# Mutating a minibinder against a Campylobacter Fe/B12 periplasmic-binding domain-containing protein

Target sequence, possibly one domain of the protein: MLHIADGKNLLKVDGTNTIIDEWIRVAGDQNAVSKAGNMLELNAEEIININPDVIIIGRAKAPEILKKLYENQVYVGTNAVKNKKVYVNPAGVFSWDRYGAEGALQILWAAKTLHPELFKDVDIAAETKKFYKEFLHYDLSDKEVGYILNGLDPEGK

Starting binder, 87 residues: MSYSMEGGTILSVRPLPGKAFLVFVRTDDGRKIALVITPRSALFPHAAGAEVVSQDLEVREDSYLVTLIVRDRRTGEERRYRVYVRR

The two are predicted to dock like this:
Amino acid sequence: MLHIADGKNLLKVDGTNTIIDEWIRVAGDQNAVSKAGNMLELNAEEIININPDVIIIGRAKAPEILKKLYENQVYVGTNAVKNKKVYVNPAGVFSWDRYGAEGALQILWAAKTLHPELFKDVDIAAETKKFYKEFLHYDLSDKEVGYILNGLDPEGK
Amino acid sequence: MSYSMEGGTILSVRPLPGKAFLVFVRTDDGRKIALVITPRSALFPHAAGAEVVSQDLEVREDSYLVTLIVRDRRTGEERRYRVYVRR
């Protein structure tokens, strides 16, 4: 899989020796980028040659960023785009993919997204509500959970 | 798979890909801790109302042993917990 670091620049990706690479492996996948470091800027030829099977976009708001990616000439020929395996990373109080308290949720969400058949028993919306109540002392509404799972803050922004 | 804990009770252990486990525990003093145990590290240890000030992972052939030192943010008291998971 390929992790795009931020929706503001679709050519900046996360490589090895990063927290992103670690949760990709725990989620049972492989980082498509072999170079070490965060926010590596790749060129079009490098992305085409990588040809990722799955794309996850950090720091981005659905549905706007998904439309932008599906129309992007660098990505349109990739297996991820052809098979509609493009996802926006959840974001709450903090970005799930990089920091802190929501890290356990990131791994569970990523594992289910990458291997849905192995995680049929997981309701990620329910797990998100439970985690925020028990560990962050915050009672999420169903609307707020929907925002978080679409890369928005709990207020929809 | 079997699991145990010194200083509290394991609430759940969920297997993840790559020989990893998502673990939720309750300490004897009533604190909830969430962590992910991998063959390489204990990731994202989070304790409500506290700070995880150190973590150590021992990887054995068929098991993991994680040692956590947790500081209560209110009192500054430090306590040690050990989480054992046999794969």

The site is largely helical. Target V26, A104, I107, F119, F131 and F135 offer a nonpolar surface, met by binder residues including L16, L22, F24, V36 and F44. Binder R14, K32 and R40 form salt bridges with target D121, E134 and E22, respectively.

Every statement about binding rests on a computed assessment of predicted structures, with nothing measured.

## Round 1: K32R

With K32R, the modelled binder appears to bind about as tightly as the start. On strand 4, arginine preserves both of lysine's roles, pairing with target E134 and lying against target F135. The start remains the running best.

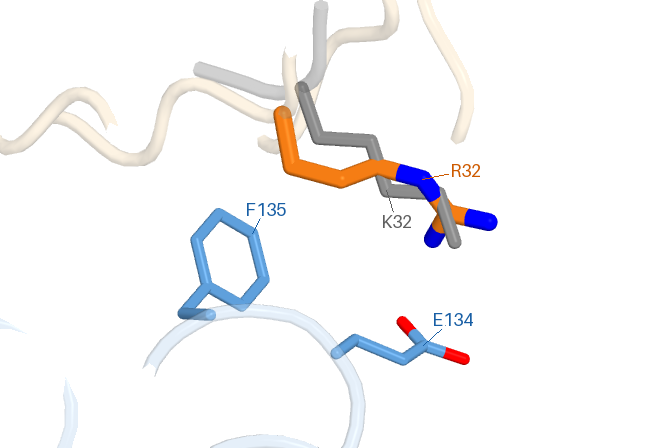
K32R beside target E134 and F135, with the old side chain gray, the new one orange and target residues blue. Only one of the repeated predictions is pictured each time, with dashes for its possible hydrogen bonds; a bond that most other predictions lack is treated as absent in the text.

## Round 2: P15E

Judged against the running best, the P15E variant's predicted hold is far firmer. Neither side chain at this strand 2 position steadily touches the target. Nearby, binder P17 trades target G28 for H115, and binder G18 gains a backbone hydrogen bond with target V26. Removing proline's constraint may let the segment settle differently. P15E is carried forward.

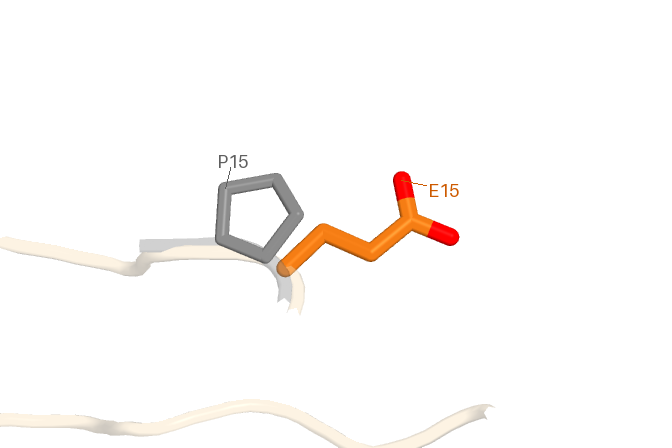
P15E, with no target residue close enough to draw.

## Round 3: G18M

Predicted affinity for G18M declines steeply from the running best. This loop position loses its hydrogen bond to target V26, and methionine only grazes target R25 and G28. A long side chain may displace the loop while burying little in return.

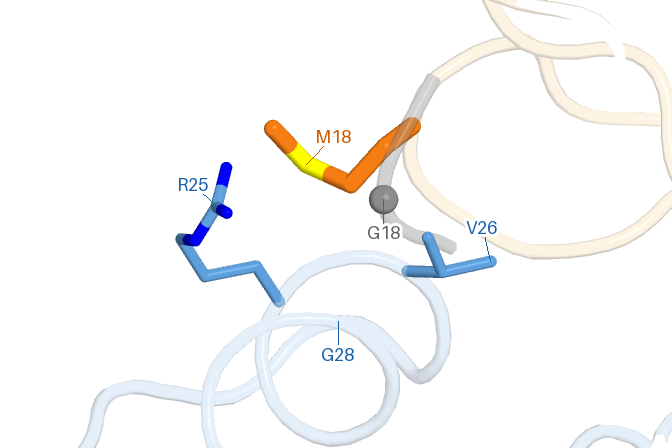
G18M with target R25, V26 and G28.

## Round 4: F44W

When F44W is modelled, the complex is strongly destabilized. Binder F44 reaches from a loop to target I19, G103 and I107, whereas the variant has no reliable placement. The larger indole may not fit where a phenyl ring does.

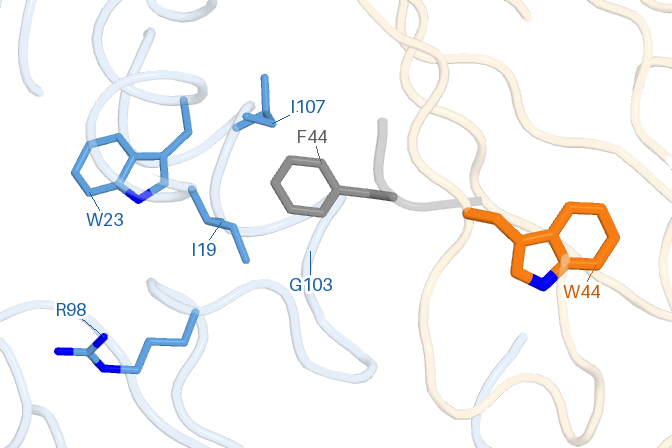
F44W with target I19, W23, R98, G103 and I107.

## Round 5: G18W/R40F

Versus the running best, G18W/R40F is predicted to bind far worse. The pair adds bulk to the loop beside target V26 and removes the charge that another loop offers target E22. No dependable pose emerges, and either mutation could be responsible.

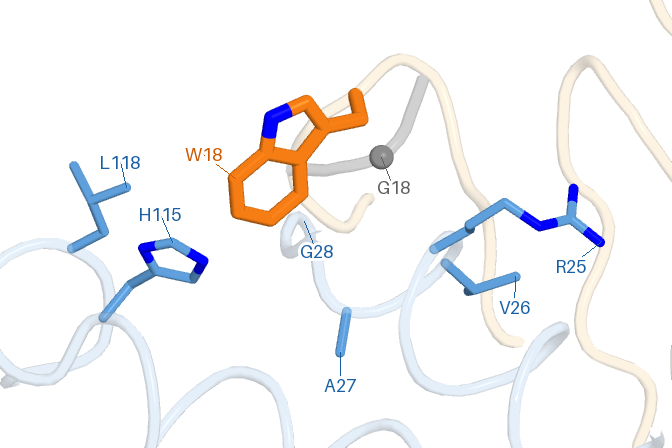
G18W with target R25 through G28, H115 and L118.

## Round 6: K32L

With K32L, the modelled binder appears to bind much less tightly. Its position on the target becomes uncertain. Leucine is nonpolar like lysine's stem but cannot form the salt bridge to target E134. Since arginine is tolerated, a long, positive side chain probably matters here.

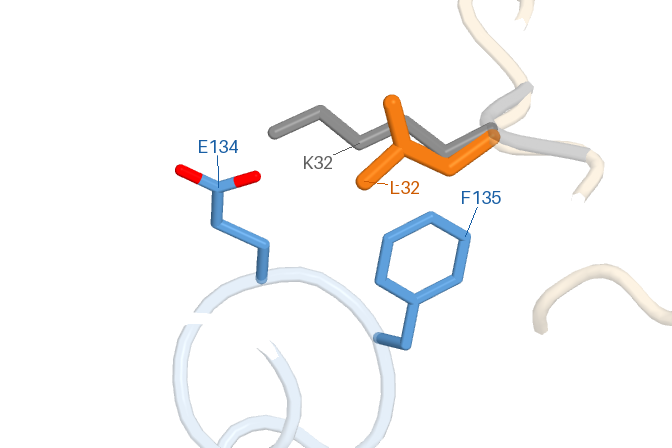
K32L laid onto the earlier design's pose, with target E134 and F135.

## Round 7: I33V/L43A

Judged against the running best, the computed hold of I33V/L43A is far looser. Binder I33, on strand 4, only brushes target F135, while binder L43, on strand 5, rests against target E22. Trimming both leaves no trustworthy pose, and this round cannot separate their effects.

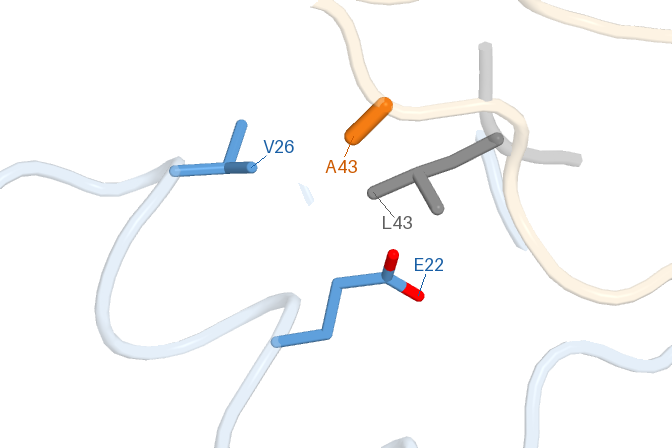
L43A with target E22 and V26.

## Round 8: L43F

Predicted affinity for L43F falls far below the running best. Leucine's contact with target E22 gives way to an unresolved binding mode. Phenylalanine is also hydrophobic, so leucine's size or branched shape may be what counts.

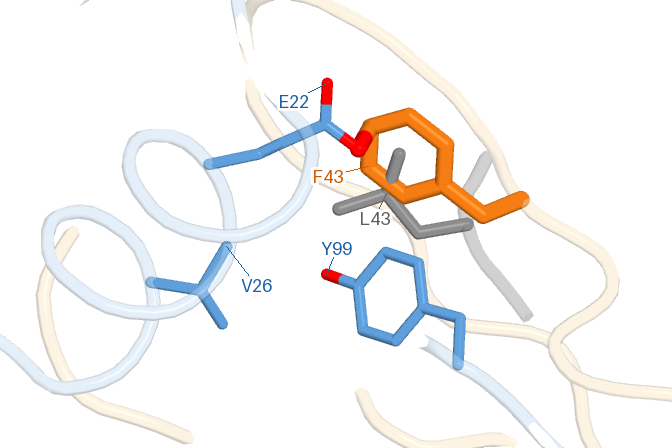
L43F with target E22, V26 and Y99.

## Round 9: F24M/S41D

When F24M/S41D is modelled, the complex is greatly destabilized. Strand 3 loses an aromatic ring that meets target A104, F131 and F135, and strand 5 gains a negative charge near target E22. Lost packing and repulsion are both plausible, but the variant's pose is too uncertain to tell.

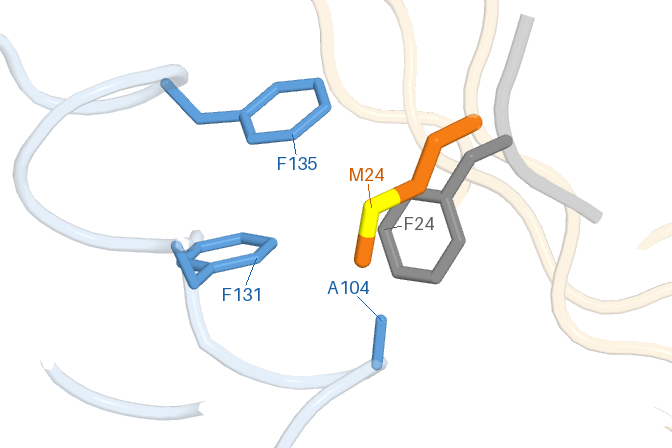
F24M with target A104, F131 and F135.

## Round 10: L43H

Versus the running best, L43H is expected to bind far worse. The binder again cannot be placed reliably. Histidine is the second flat ring to replace leucine against target E22, which strengthens the inference that an aliphatic shape suits this spot.

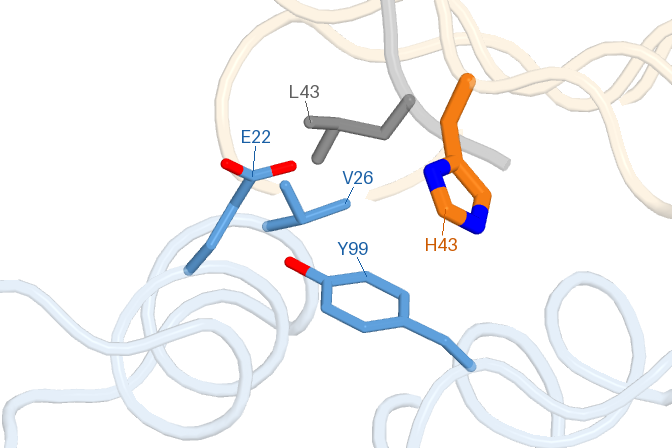
L43H with target E22, V26 and Y99.

## Round 11: G18E

With G18E, the modelled binder appears to bind far less tightly. Glutamate leans on target R25 without forming a salt bridge, and the backbone bond to target V26 disappears. As with methionine, binder P17 loses target H115 and binder F24 loses target A104, suggesting that bulk here disturbs the wider interface.

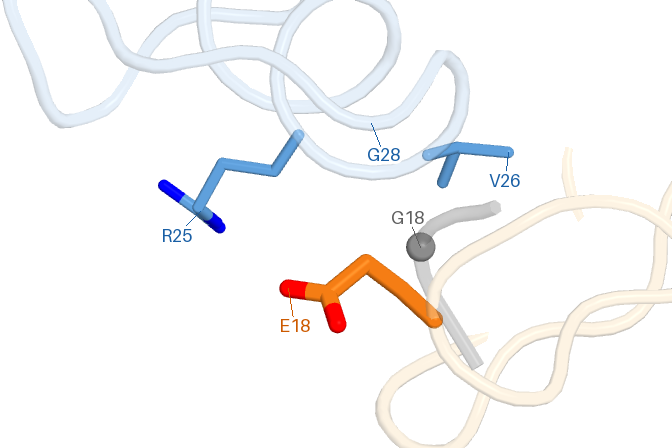
G18E with target R25, V26 and G28.

## Round 12: M5F

Judged against the running best, the M5F variant's predicted hold is firmer. Neither residue at this strand 1 position makes lasting contact with the target, and the only contact change is that binder F24 leaves target A104. The contacts do not explain the gain. M5F joins P15E in the running best.

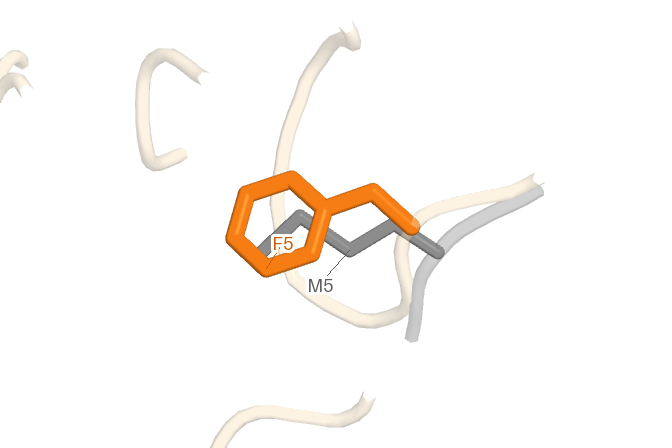
M5F, with no target residue near enough to show.

## Round 13: G18A/H46Y

Predicted affinity for G18A/H46Y improves on the running best. Binder H46, in a loop, touches only target F135, whereas tyrosine spans target A101, F135 and L136. Binder A18 gives up the backbone hydrogen bond and skims target R25 and V26. Among other shifts, binder F24 regains target A104.

Tyrosine's broader nonpolar contact is a plausible cause, but neither mutation is tested alone. Both are carried forward.

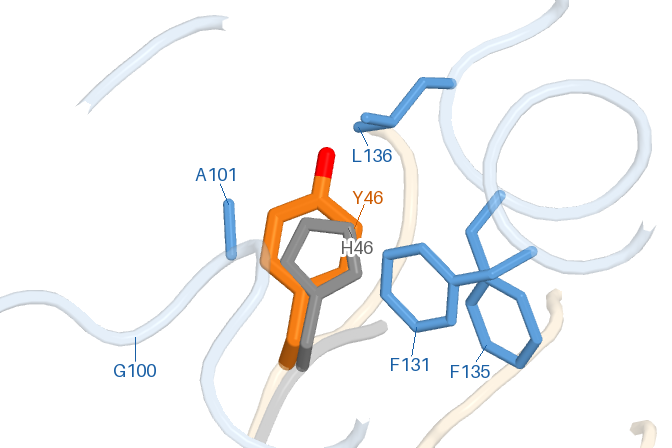
H46Y with target G100, A101, F131, F135 and L136.

## Round 14: L43N/A48Y

When L43N/A48Y is modelled, the complex is severely destabilized. Asparagine replaces leucine's packing with a hydrogen bond to target E22. Binder Y48, in a loop, meets target H137, where alanine lightly touches target F135, and binder F44 loses target W23. The new contacts may not repay the lost packing, though the blame cannot be divided between the mutations.

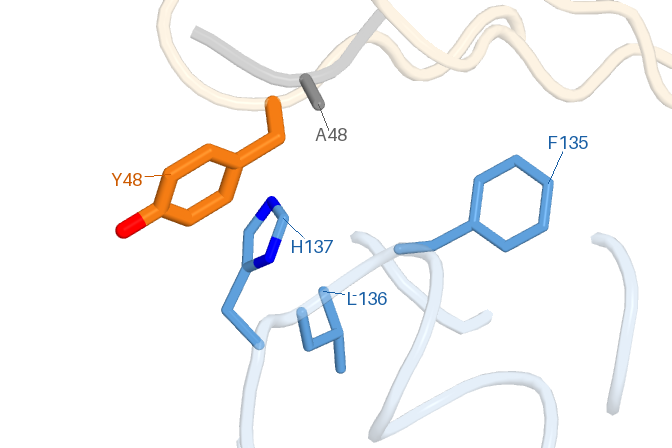
A48Y with target F135, L136 and H137.

## Round 15: A18G/K32V

Versus the running best, A18G/K32V is predicted to bind far worse. No clear pose is found. Glycine restores a residue present in earlier running bests, while valine removes the salt bridge to target E134. The K32L result makes valine the likelier cause, without isolating it.

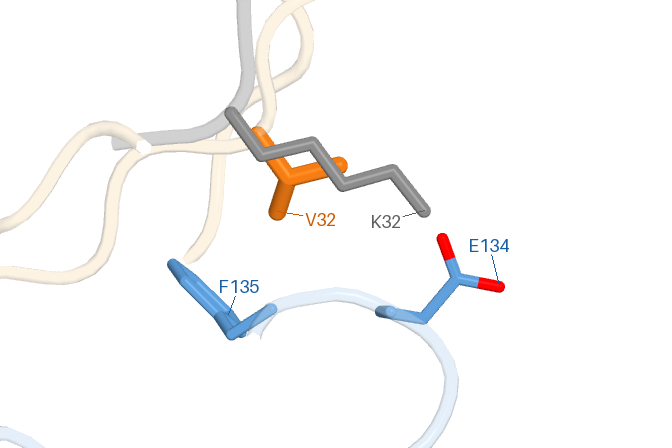
K32V with target E134 and F135.

## Round 16: I33V

With I33V, the modelled binder appears to bind about as tightly as the running best. Both side chains make only glancing contact with target F135, and new contacts from binder P17 and A20 to target V26 bring no clear benefit. I33V is not kept. Its neutrality points to L43A as the problem in round 7, although the background differs.

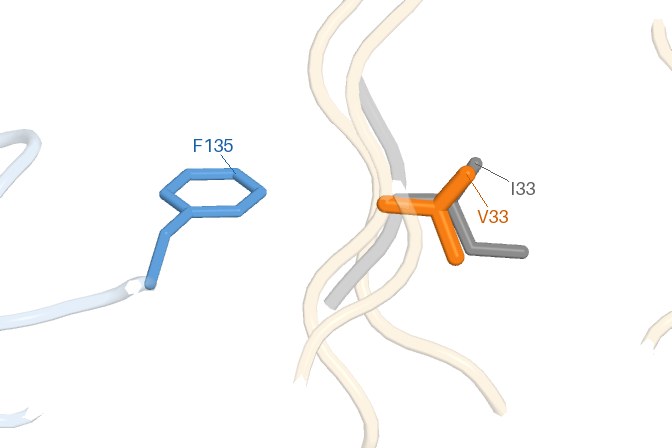
I33V with target F135.

## Round 17: Y46G

Predicted affinity for Y46G drops sharply from the running best. Glycine removes the ring covering target A101, F135 and L136, and the binder has no dependable placement. That packing probably matters, though added loop flexibility could also contribute.

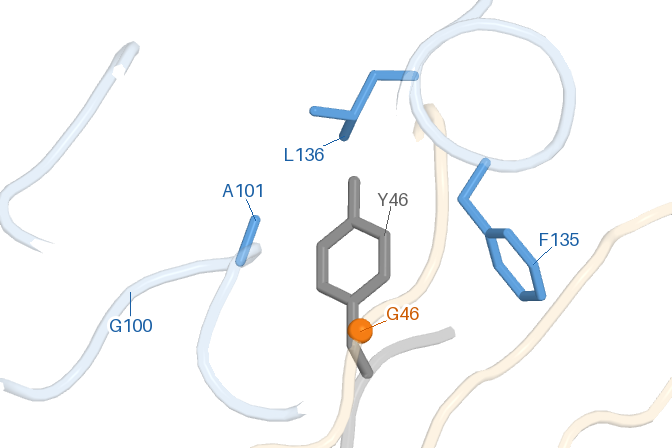
Y46G with target G100, A101, F135 and L136.

## The final design: M5F/P15E/G18A/H46Y

The overall best comes from round 13. It is predicted to bind far better than the start, with a confidently modelled interface.

Final sequence: MSYSFEGGTILSVRELPAKAFLVFVRTDDGRKIALVITPRSALFPYAAGAEVVSQDLEVREDSYLVTLIVRDRRTGEERRYRVYVRR

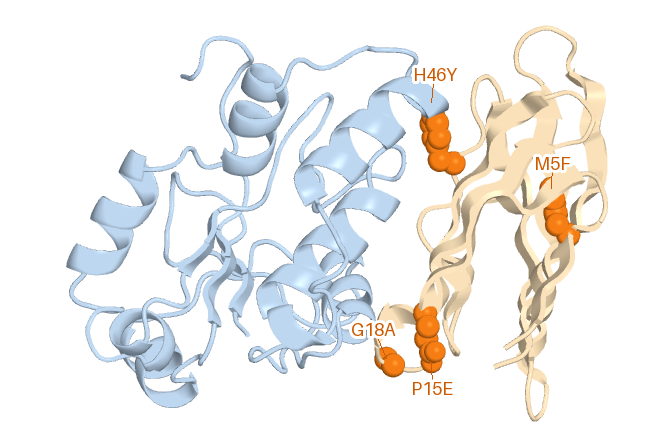
The final complex, with the target pale blue, the binder pale orange and side chains that differ from the start as orange spheres.

## What this target wants from a binder

The predictions favor a closely fitted nonpolar face. Binder L16 and P17 cover the region around target V26, A27 and F119, while binder L22, F24 and V36 meet target A104 and I107. Two binder loop positions suit aromatic rings: phenylalanine at 44, against target I19, W23, G103 and I107, and tyrosine at 46, against target A101, F135 and L136.

They also favor lysine or arginine at binder position 32, opposite target E134, and leucine at binder position 43, against target E22. The salt bridges from binder R14 and R40 persist, though neither is tested alone. Binder E15 and F5 help in the models without steady target contact.

The changes to avoid in the binder, on this computed evidence, are long side chains at 18, where glycine or alanine fits, loss of the positive charge at 32, rings and probably smaller or polar residues at 43, tryptophan at 44 and glycine at 46.